# Minibinder variants against the C2 domain of human synaptotagmin-15

Target, the synaptotagmin-15 C2 domain: EFGDLQFCLSYNDYLSRLTVVVLRAKGLRLQEDRGIVSVFVKVSLMNHNKFVKCKKTSAVLGSINPVYNETFSFKADATELDTASLSLTVVQNMEGDKSQQLGRVVVGPYMYTRGRELEHWD

Starting minibinder: MYYVVRVERPGERPVEREAASEEEAERRYEEAKRRSSPEDKVVAIIYPDGRGPRGRGNVAVMQNSQ

Folding the sequences together gives this model.
């Protein structure tokens, strides 16, 4: 276990857009605890071999509880989302251009694909 | 606010339980994590408009990483 990730999802079926807000991570276990250490979240929307869209937060230095509050939007119609998965991967940057995955959260269609069950932050 | 803690185990239907407050949801989330195997997903979901799965609006999620 590598900690917890807080995020928000909403889907606007009129605009065919999935919105992901990466709020924060909590209780991270860093691989190295000295030097310049930063953490970011990679947000990937994957579909059955069709294509992968990927976006990243900024990196936050020196925290095991980084706060991001960053918003990402992906164009996808409802049928594409029925077979898609969303992953949020927490990545640690280390000195020497090295990086390491700390943990990953995978969300299936049940959270975002049906109109009445997809919710929109107001 | 409407709060749910959801646990998904392989080969079983997901189990959802309501919580009356954010504090109760956090307690149940942590308890569920301690009782779960690495294969299980444990999720705390907040429905801001108070309507649960049928409502409109965003969901806020806390989920254990694997």
């Amino acid at each position: 276990e590598f900690g917890d990730l807080q995020f928000c999802l909403s889907y606007n079926d009129y605009l065919s857009r999935l919105t992901v807000v990466v709020l924060r991570a909590k209780g991270l276990r860093l691989q190295e605890d000295r030097g310049i250490v930063s953490v970011f979240v990679k947000v990937s929307l994957m579909n059955h071999n069709k294509f992968v869209k990927c976006k990243k937060t900024s990196a936050v230095l020196g925290s095991i509880n980084p706060v991001y509050n960053e918003t990402f939007s992906f164009k996808a119609d409802a049928t594409e989302l029925d077979t898609a998965s969303l992953s949020l991967t927490v990545v640690q940057n280390m000195e020497g251009d090295k990086s390491q995955q700390l943990g990953r959260v995978v969300v299936g269609p049940y959270m975002y694909t049906r109109g009445r069950e997809l919710e929109h932050w107001d | 606010m409407y709060y749910v803690v959801r646990v998904e185990r392989p080969g079983e239907r997901p189990v959802e339980r309501e919580a009356a407050s954010e504090e109760e949801a956090e307690r149940r989330y942590e308890e569920a994590k301690r009782r779960s195997s690495p294969e299980d997903k444990v999720v705390a979901i907040i429905y801001p408009d108070g309507r649960g799965p049928r409502g409109r609006g965003n969901v806020a999620v806390m989920q254990n990483s694997q």

All structures and binding outcomes described here were computed, and none was measured.

## E8I and M62W

The mutant carrying E8I and M62W was disfavored by the calculation relative to the starting design, which remained the parent. Binder E8 had hydrogen-bonded to target Y110, and M62, on the binder's fourth strand, had rested against target D4 and Q6. The mutant could not be placed reliably, so its contacts offered no explanation.

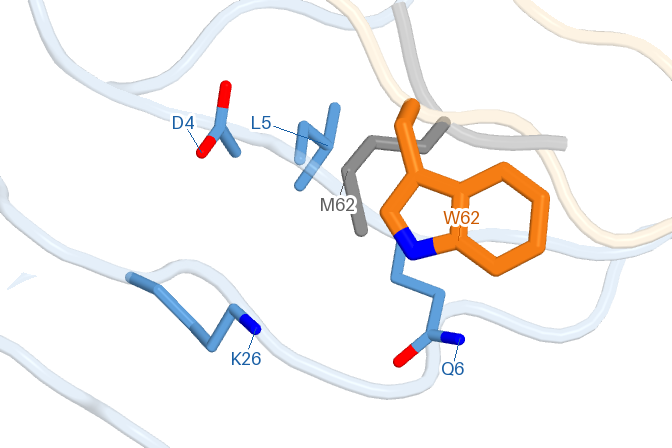
M62W beside target D4, Q6 and K26, with the old side chain gray, the new one orange and target residues blue. In every panel, a dashed line is a polar contact in that particular model; some don't hold up in repeat predictions, and the text doesn't count them.

## A60M and S65L

A60M with S65L came out far ahead in the prediction and became the parent. Near the binder's C terminus, L65 kept serine's backbone pairing with target G3 and extended its packing from target G103 to F2, L5, V90 and their neighbors. On the fourth strand, M60 settled against target C8, which alanine had only grazed. The pose shifted, adding contacts that included a salt bridge from binder D49 to target R114. Greater nonpolar burial probably helped, though neither edit was isolated.

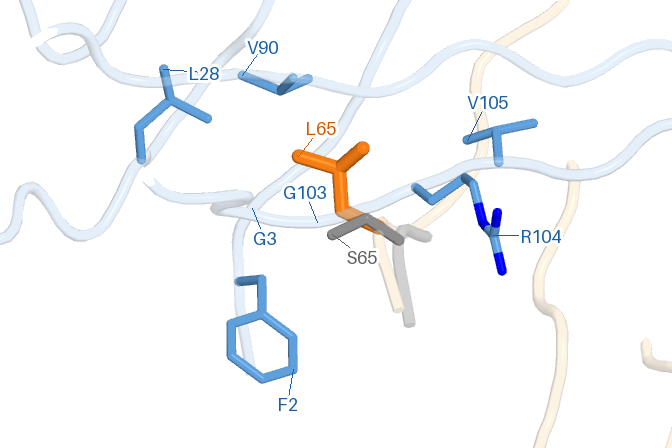
S65L among target F2, G3, V90 and G103.

## R54V and R56V

The calculation disfavored the loop edits R54V and R56V. Binder R56 had formed a salt bridge with target D13 and a backbone hydrogen bond to target R114, whereas valine only leaned on target Y11. Binder R54 had made little contact. Lost polar interactions along this loop may explain the decline.

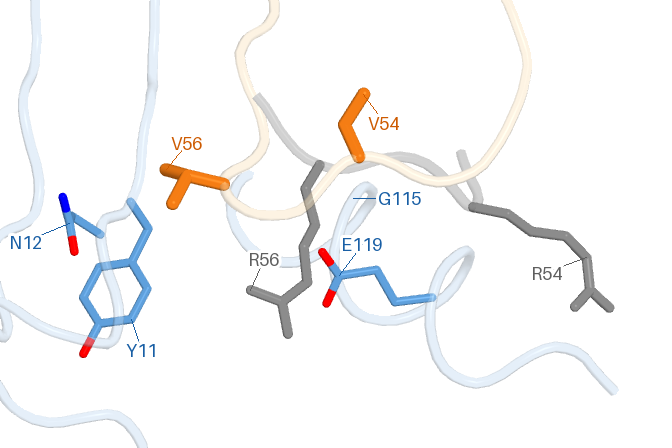
R54V and R56V near target Y11, N12 and G115, with the old binder overlaid on the new pose.

## G52A and R56D

Combining G52A with R56D put the mutant behind in the prediction. Both binder positions lost their backbone hydrogen bonds to target R114. D56 lay against target N12 and, being acidic, could not replace arginine's salt bridge to target D13, which plausibly added to the cost.

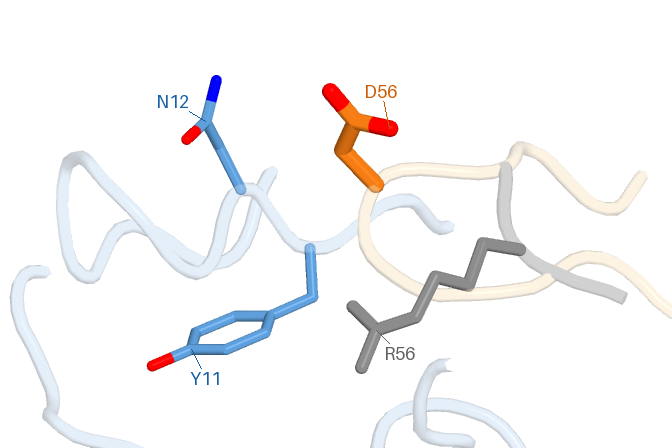
R56D near target Y11 and N12, with the old binder overlaid on the new pose.

## M62Y and N64Y

The fourth-strand edits M62Y and N64Y were strongly disfavored by the calculation. Binder M62 had spread across target D4, L5, Q6 and K26, but tyrosine engaged only Q6, albeit with a hydrogen bond. Binder Y64 reached target F2, while hydrogen bonds to target Y110 and R114 disappeared elsewhere. The rings may have been too bulky for this strand's position.

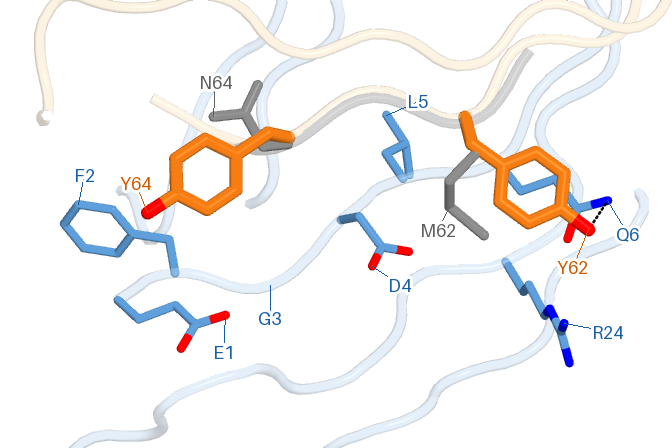
M62Y and N64Y beside target F2, D4 and Q6.

## N58P

N58P was favored by the calculation and carried forward. In the loop just before the binder's fourth strand, asparagine had packed against target S10; proline only brushed target L9, S10 and R114. Contacts did not explain the gain, although proline may have stiffened the entry into the strand.

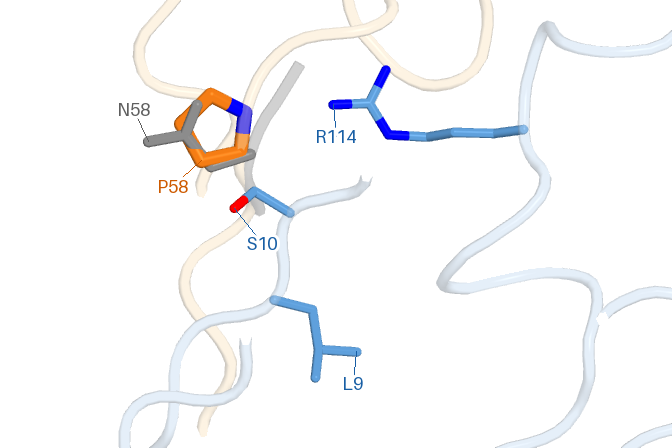
N58P next to target L9, S10 and R114.

## R56L and L65Q

The R56L and L65Q mutant fell far behind in the prediction. Binder Q65 retained the backbone pairing with target G3 but no longer reached target L5, V90 or R104. Binder L56 exchanged salt bridges with target D13 and E119 for contact with target G115. Either a polar amide at a nonpolar site or the missing charge could have been responsible.

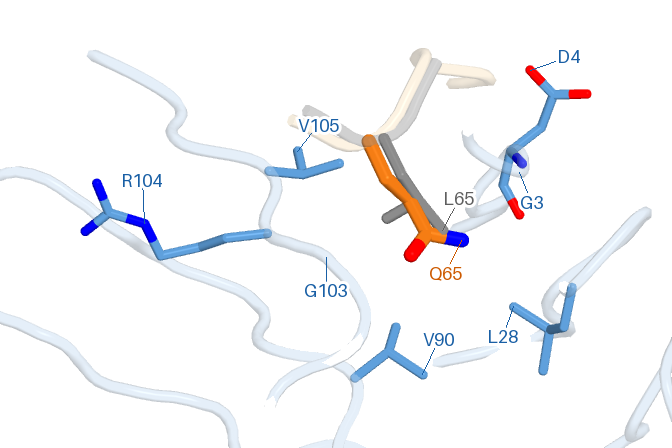
L65Q among target G3, D4, V90 and G103.

## G52W

On its own, G52W was disfavored by the calculation. The binder glycine's backbone had hydrogen-bonded to target R114, while tryptophan found no lasting partner. Binder R56 paired with target Y11 and lost its bridge to target E119, suggesting that the large side chain rearranged the loop unfavorably.

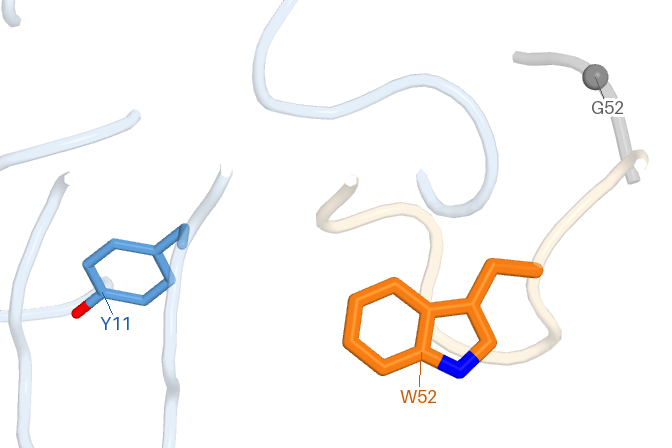
G52W with target Y11, the old binder overlaid on the new pose.

## K33N and Q66D

K33N together with Q66D came out behind in the prediction. Asparagine removed the salt bridge between the binder's helix and target D4, whereas the terminal D66 preserved glutamine's backbone pairing with target R104. Contacts with target R114 also lapsed, so the bridge was only one possible cause.

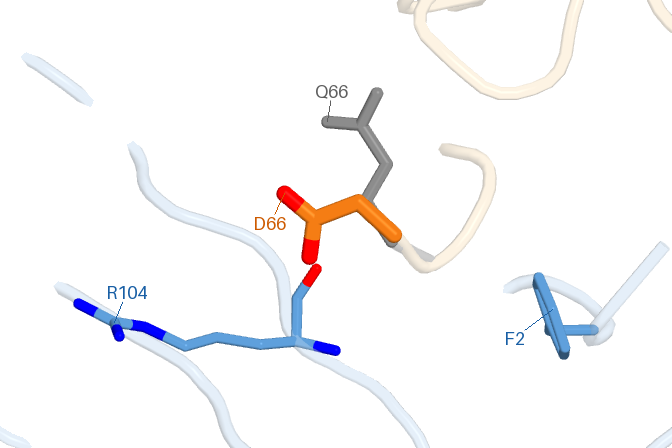
Q66D beside target F2 and R104.

## L65Y

The calculation strongly disfavored the single edit L65Y. Tyrosine still paired with the backbone of target G3 and touched target V90, but it traded target F2 and L5 for L28 and L102. The site appeared to suit a compact aliphatic side chain better than a long aromatic one with a polar tip.

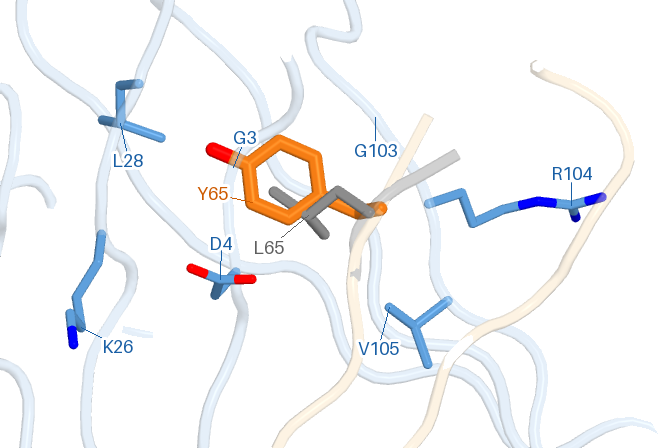
L65Y among target G3, L28, G103 and R104.

## E26L and M60L

E26L with M60L left the prediction essentially unchanged, and the parent was kept. Binder position 26, on the helix, made no persistent contact in either form. L60 only skimmed target C8, where methionine had packed, hinting that this contact was dispensable.

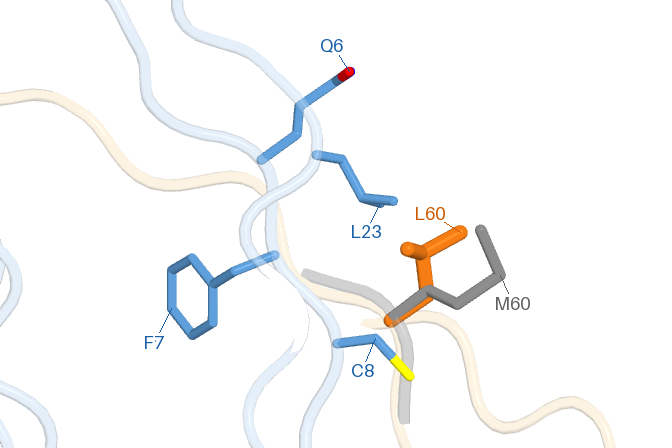
M60L near target F7, C8 and L23.

## M62L

M62L came out about level in the prediction and was not adopted. Leucine stayed against target Q6 but let go of target D4. A medium-sized aliphatic residue seemed sufficient at this binder position, where both aromatic replacements had belonged to disfavored mutants.

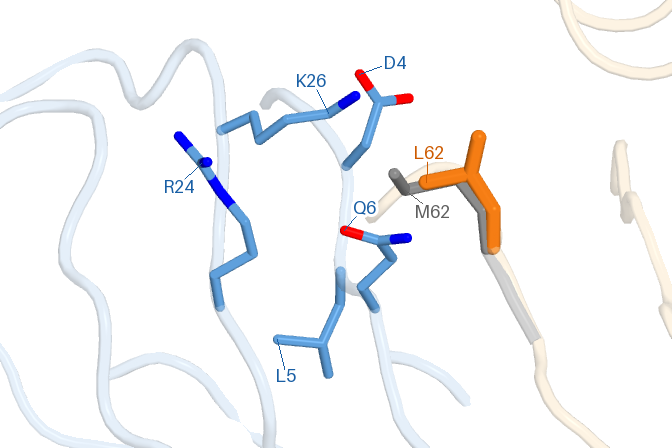
M62L beside target D4, Q6 and K26.

## G57R and N64R

The calculation favored G57R with N64R, and this mutant became the parent. Neither arginine gripped the target: R57 lost glycine's backbone hydrogen bond to target R114, and R64 remained as peripheral as asparagine. Instead the pose shifted, bringing binder P53 against target L9 and S10 and into backbone pairing with target Y11, while binder R56 left target D13. The benefit may therefore have come indirectly, through the reseated loop.

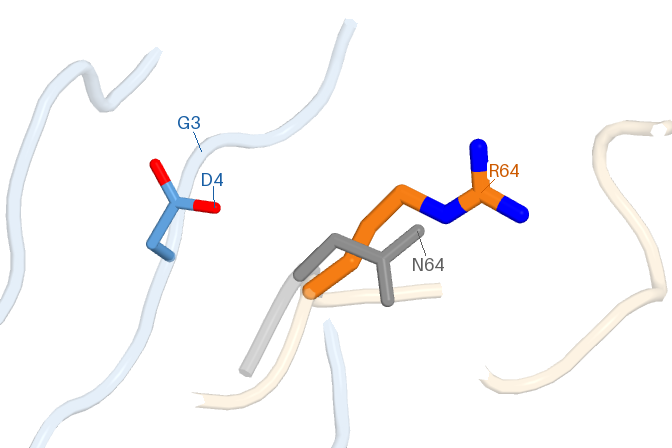
N64R near target G3 and D4.

## Y29L and Y47H

With Y29L and Y47H, the mutant came out far behind in the prediction. On the binder's helix, Y29 had both packed against and hydrogen-bonded to target D4, and leucine did neither. Position 47, on the third strand, merely moved a glancing contact from target Y112 to T113. Losing Y29 seemed the likelier cause, though it was not tested alone.

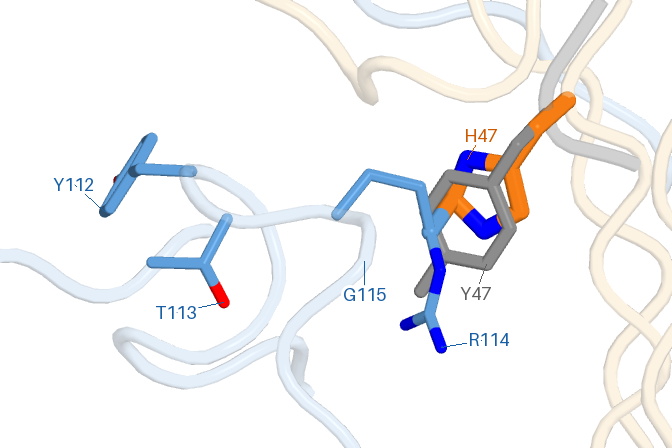
Y47H near target Y112, T113 and R114.

## Y47L and R54K

Y47L and R54K were jointly disfavored by the calculation. In this parent, binder R54 lay against target Y11 and L81 and formed a salt bridge with target D13; lysine held none of these despite its matching charge. L47 reached target L118, and in the shifted pose binder R56 took over target Y11 and D13 while binder P53 lost its hold. Arginine's flat guanidinium group may have mattered beyond its charge.

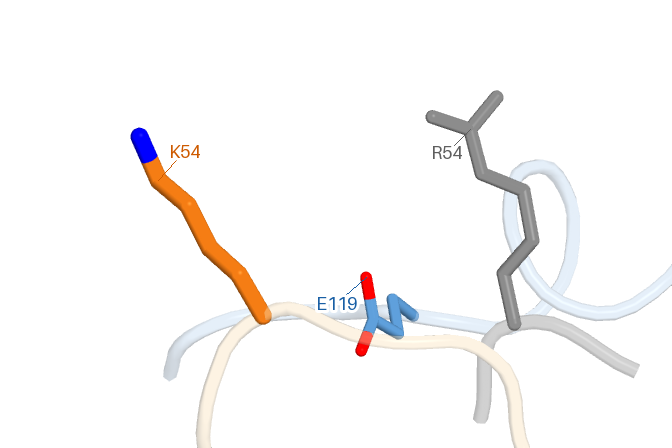
R54K with target E119, the old binder overlaid on the new pose.

## I45P

The calculation was roughly indifferent to I45P, so the parent stood. Isoleucine and proline both rested on target Y112 from the binder's third strand. Proline often disrupts strands, but no clear penalty was predicted here.

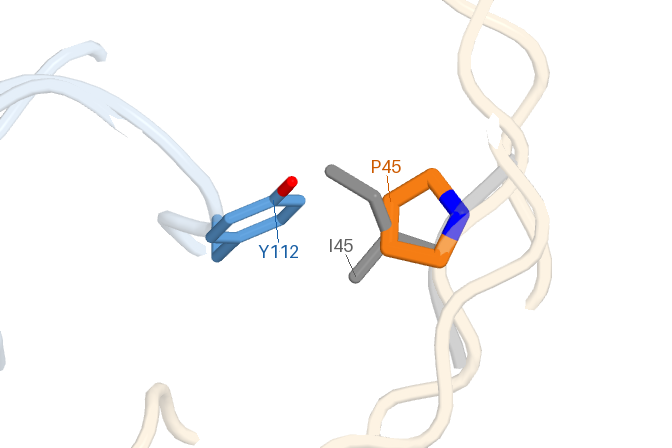
I45P beside target Y112.

## E18Y and K33Y

E18Y with K33Y roughly tied with the parent in the prediction and was not retained. Binder position 18 had no stable contact before or after. Y33 gave up the salt bridge to target D4 but packed against target F2 and G3 and hydrogen-bonded to the G3 backbone, which may have compensated.

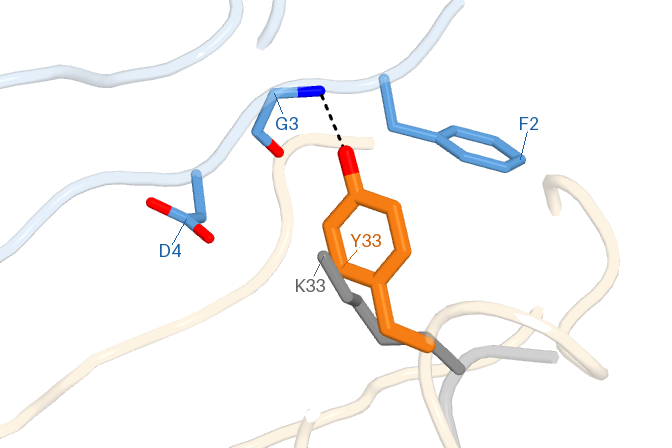
K33Y beside target F2, G3 and D4.

## Y47H and R56Y

The prediction placed the Y47H and R56Y mutant behind its parent. Both binder positions had been largely free of the target; H47 now met target R114, and Y56 met target Y11 and N12. The pose moved, however, and binder P53 lost its contacts with target L9, S10 and Y11, perhaps outweighing the new packing.

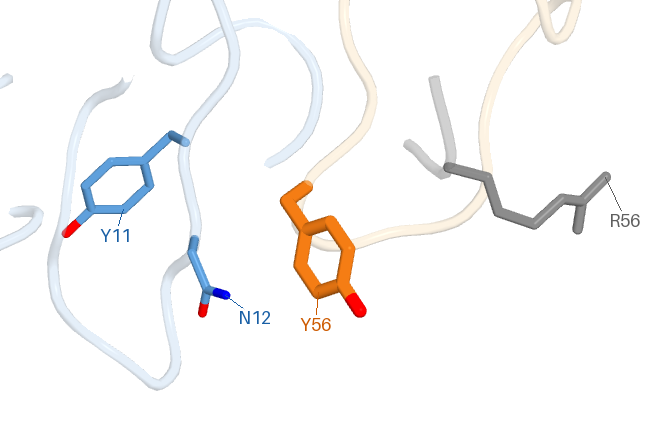
R56Y near target Y11 and N12, with the old binder overlaid on the new pose.

## K33N and R54N

Pairing K33N with R54N was strongly disfavored by the calculation. The short, neutral asparagines only grazed target D4 and D13, their predecessors' respective salt-bridge partners. The binder loop also lost packing against target L9, S10, Y11 and L81. Weakening separate anchors at once probably accounted for the large drop.

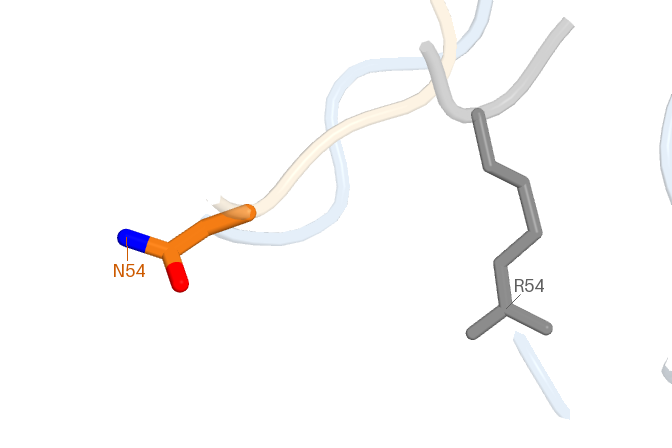
R54N, with the old binder overlaid on the new pose and no target residue near enough to draw.

## The final design and what the target wants

The best design carried G57R, N58P, A60M, N64R and S65L. It came out far ahead of the starting design in the prediction, with a confidently modelled interface.

Final minibinder: MYYVVRVERPGERPVEREAASEEEAERRYEEAKRRSSPEDKVVAIIYPDGRGPRGRRPVMVMQRLQ

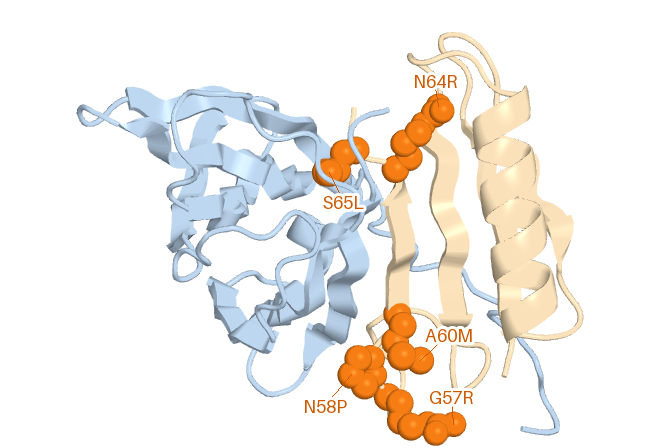
The final complex, with the target pale blue, the binder pale orange and side chains that differ from the start as orange spheres.

The predictions favored a binder that paired with the target's N-terminal strand. Binder V59, V61, Q63 and L65 made backbone hydrogen bonds with target L9, F7, L5 and G3, respectively, and binder P53 and Q66 added pairings with target Y11 and R104. Alongside, the nonpolar binder residues V43, I45 and V61 covered target Y112.

Among binder side chains, single edits supported leucine at 65, proline at 58, glycine over tryptophan at 52, and either methionine or leucine at 62. Paired edits suggested, less firmly, tyrosine at 29 for target D4, lysine or tyrosine at 33 nearby, and a loop arginine, finally R54, for target D13.

The calculation disfavored tyrosine at binder position 65 and, in combination with other edits, glutamine at 65, aromatics at 62, asparagine at 33 and replacements of Y47, R54 or R56. New packing brought no predicted advantage when it came at the expense of the loop's backbone hydrogen bonds to the target and the seating of binder P53.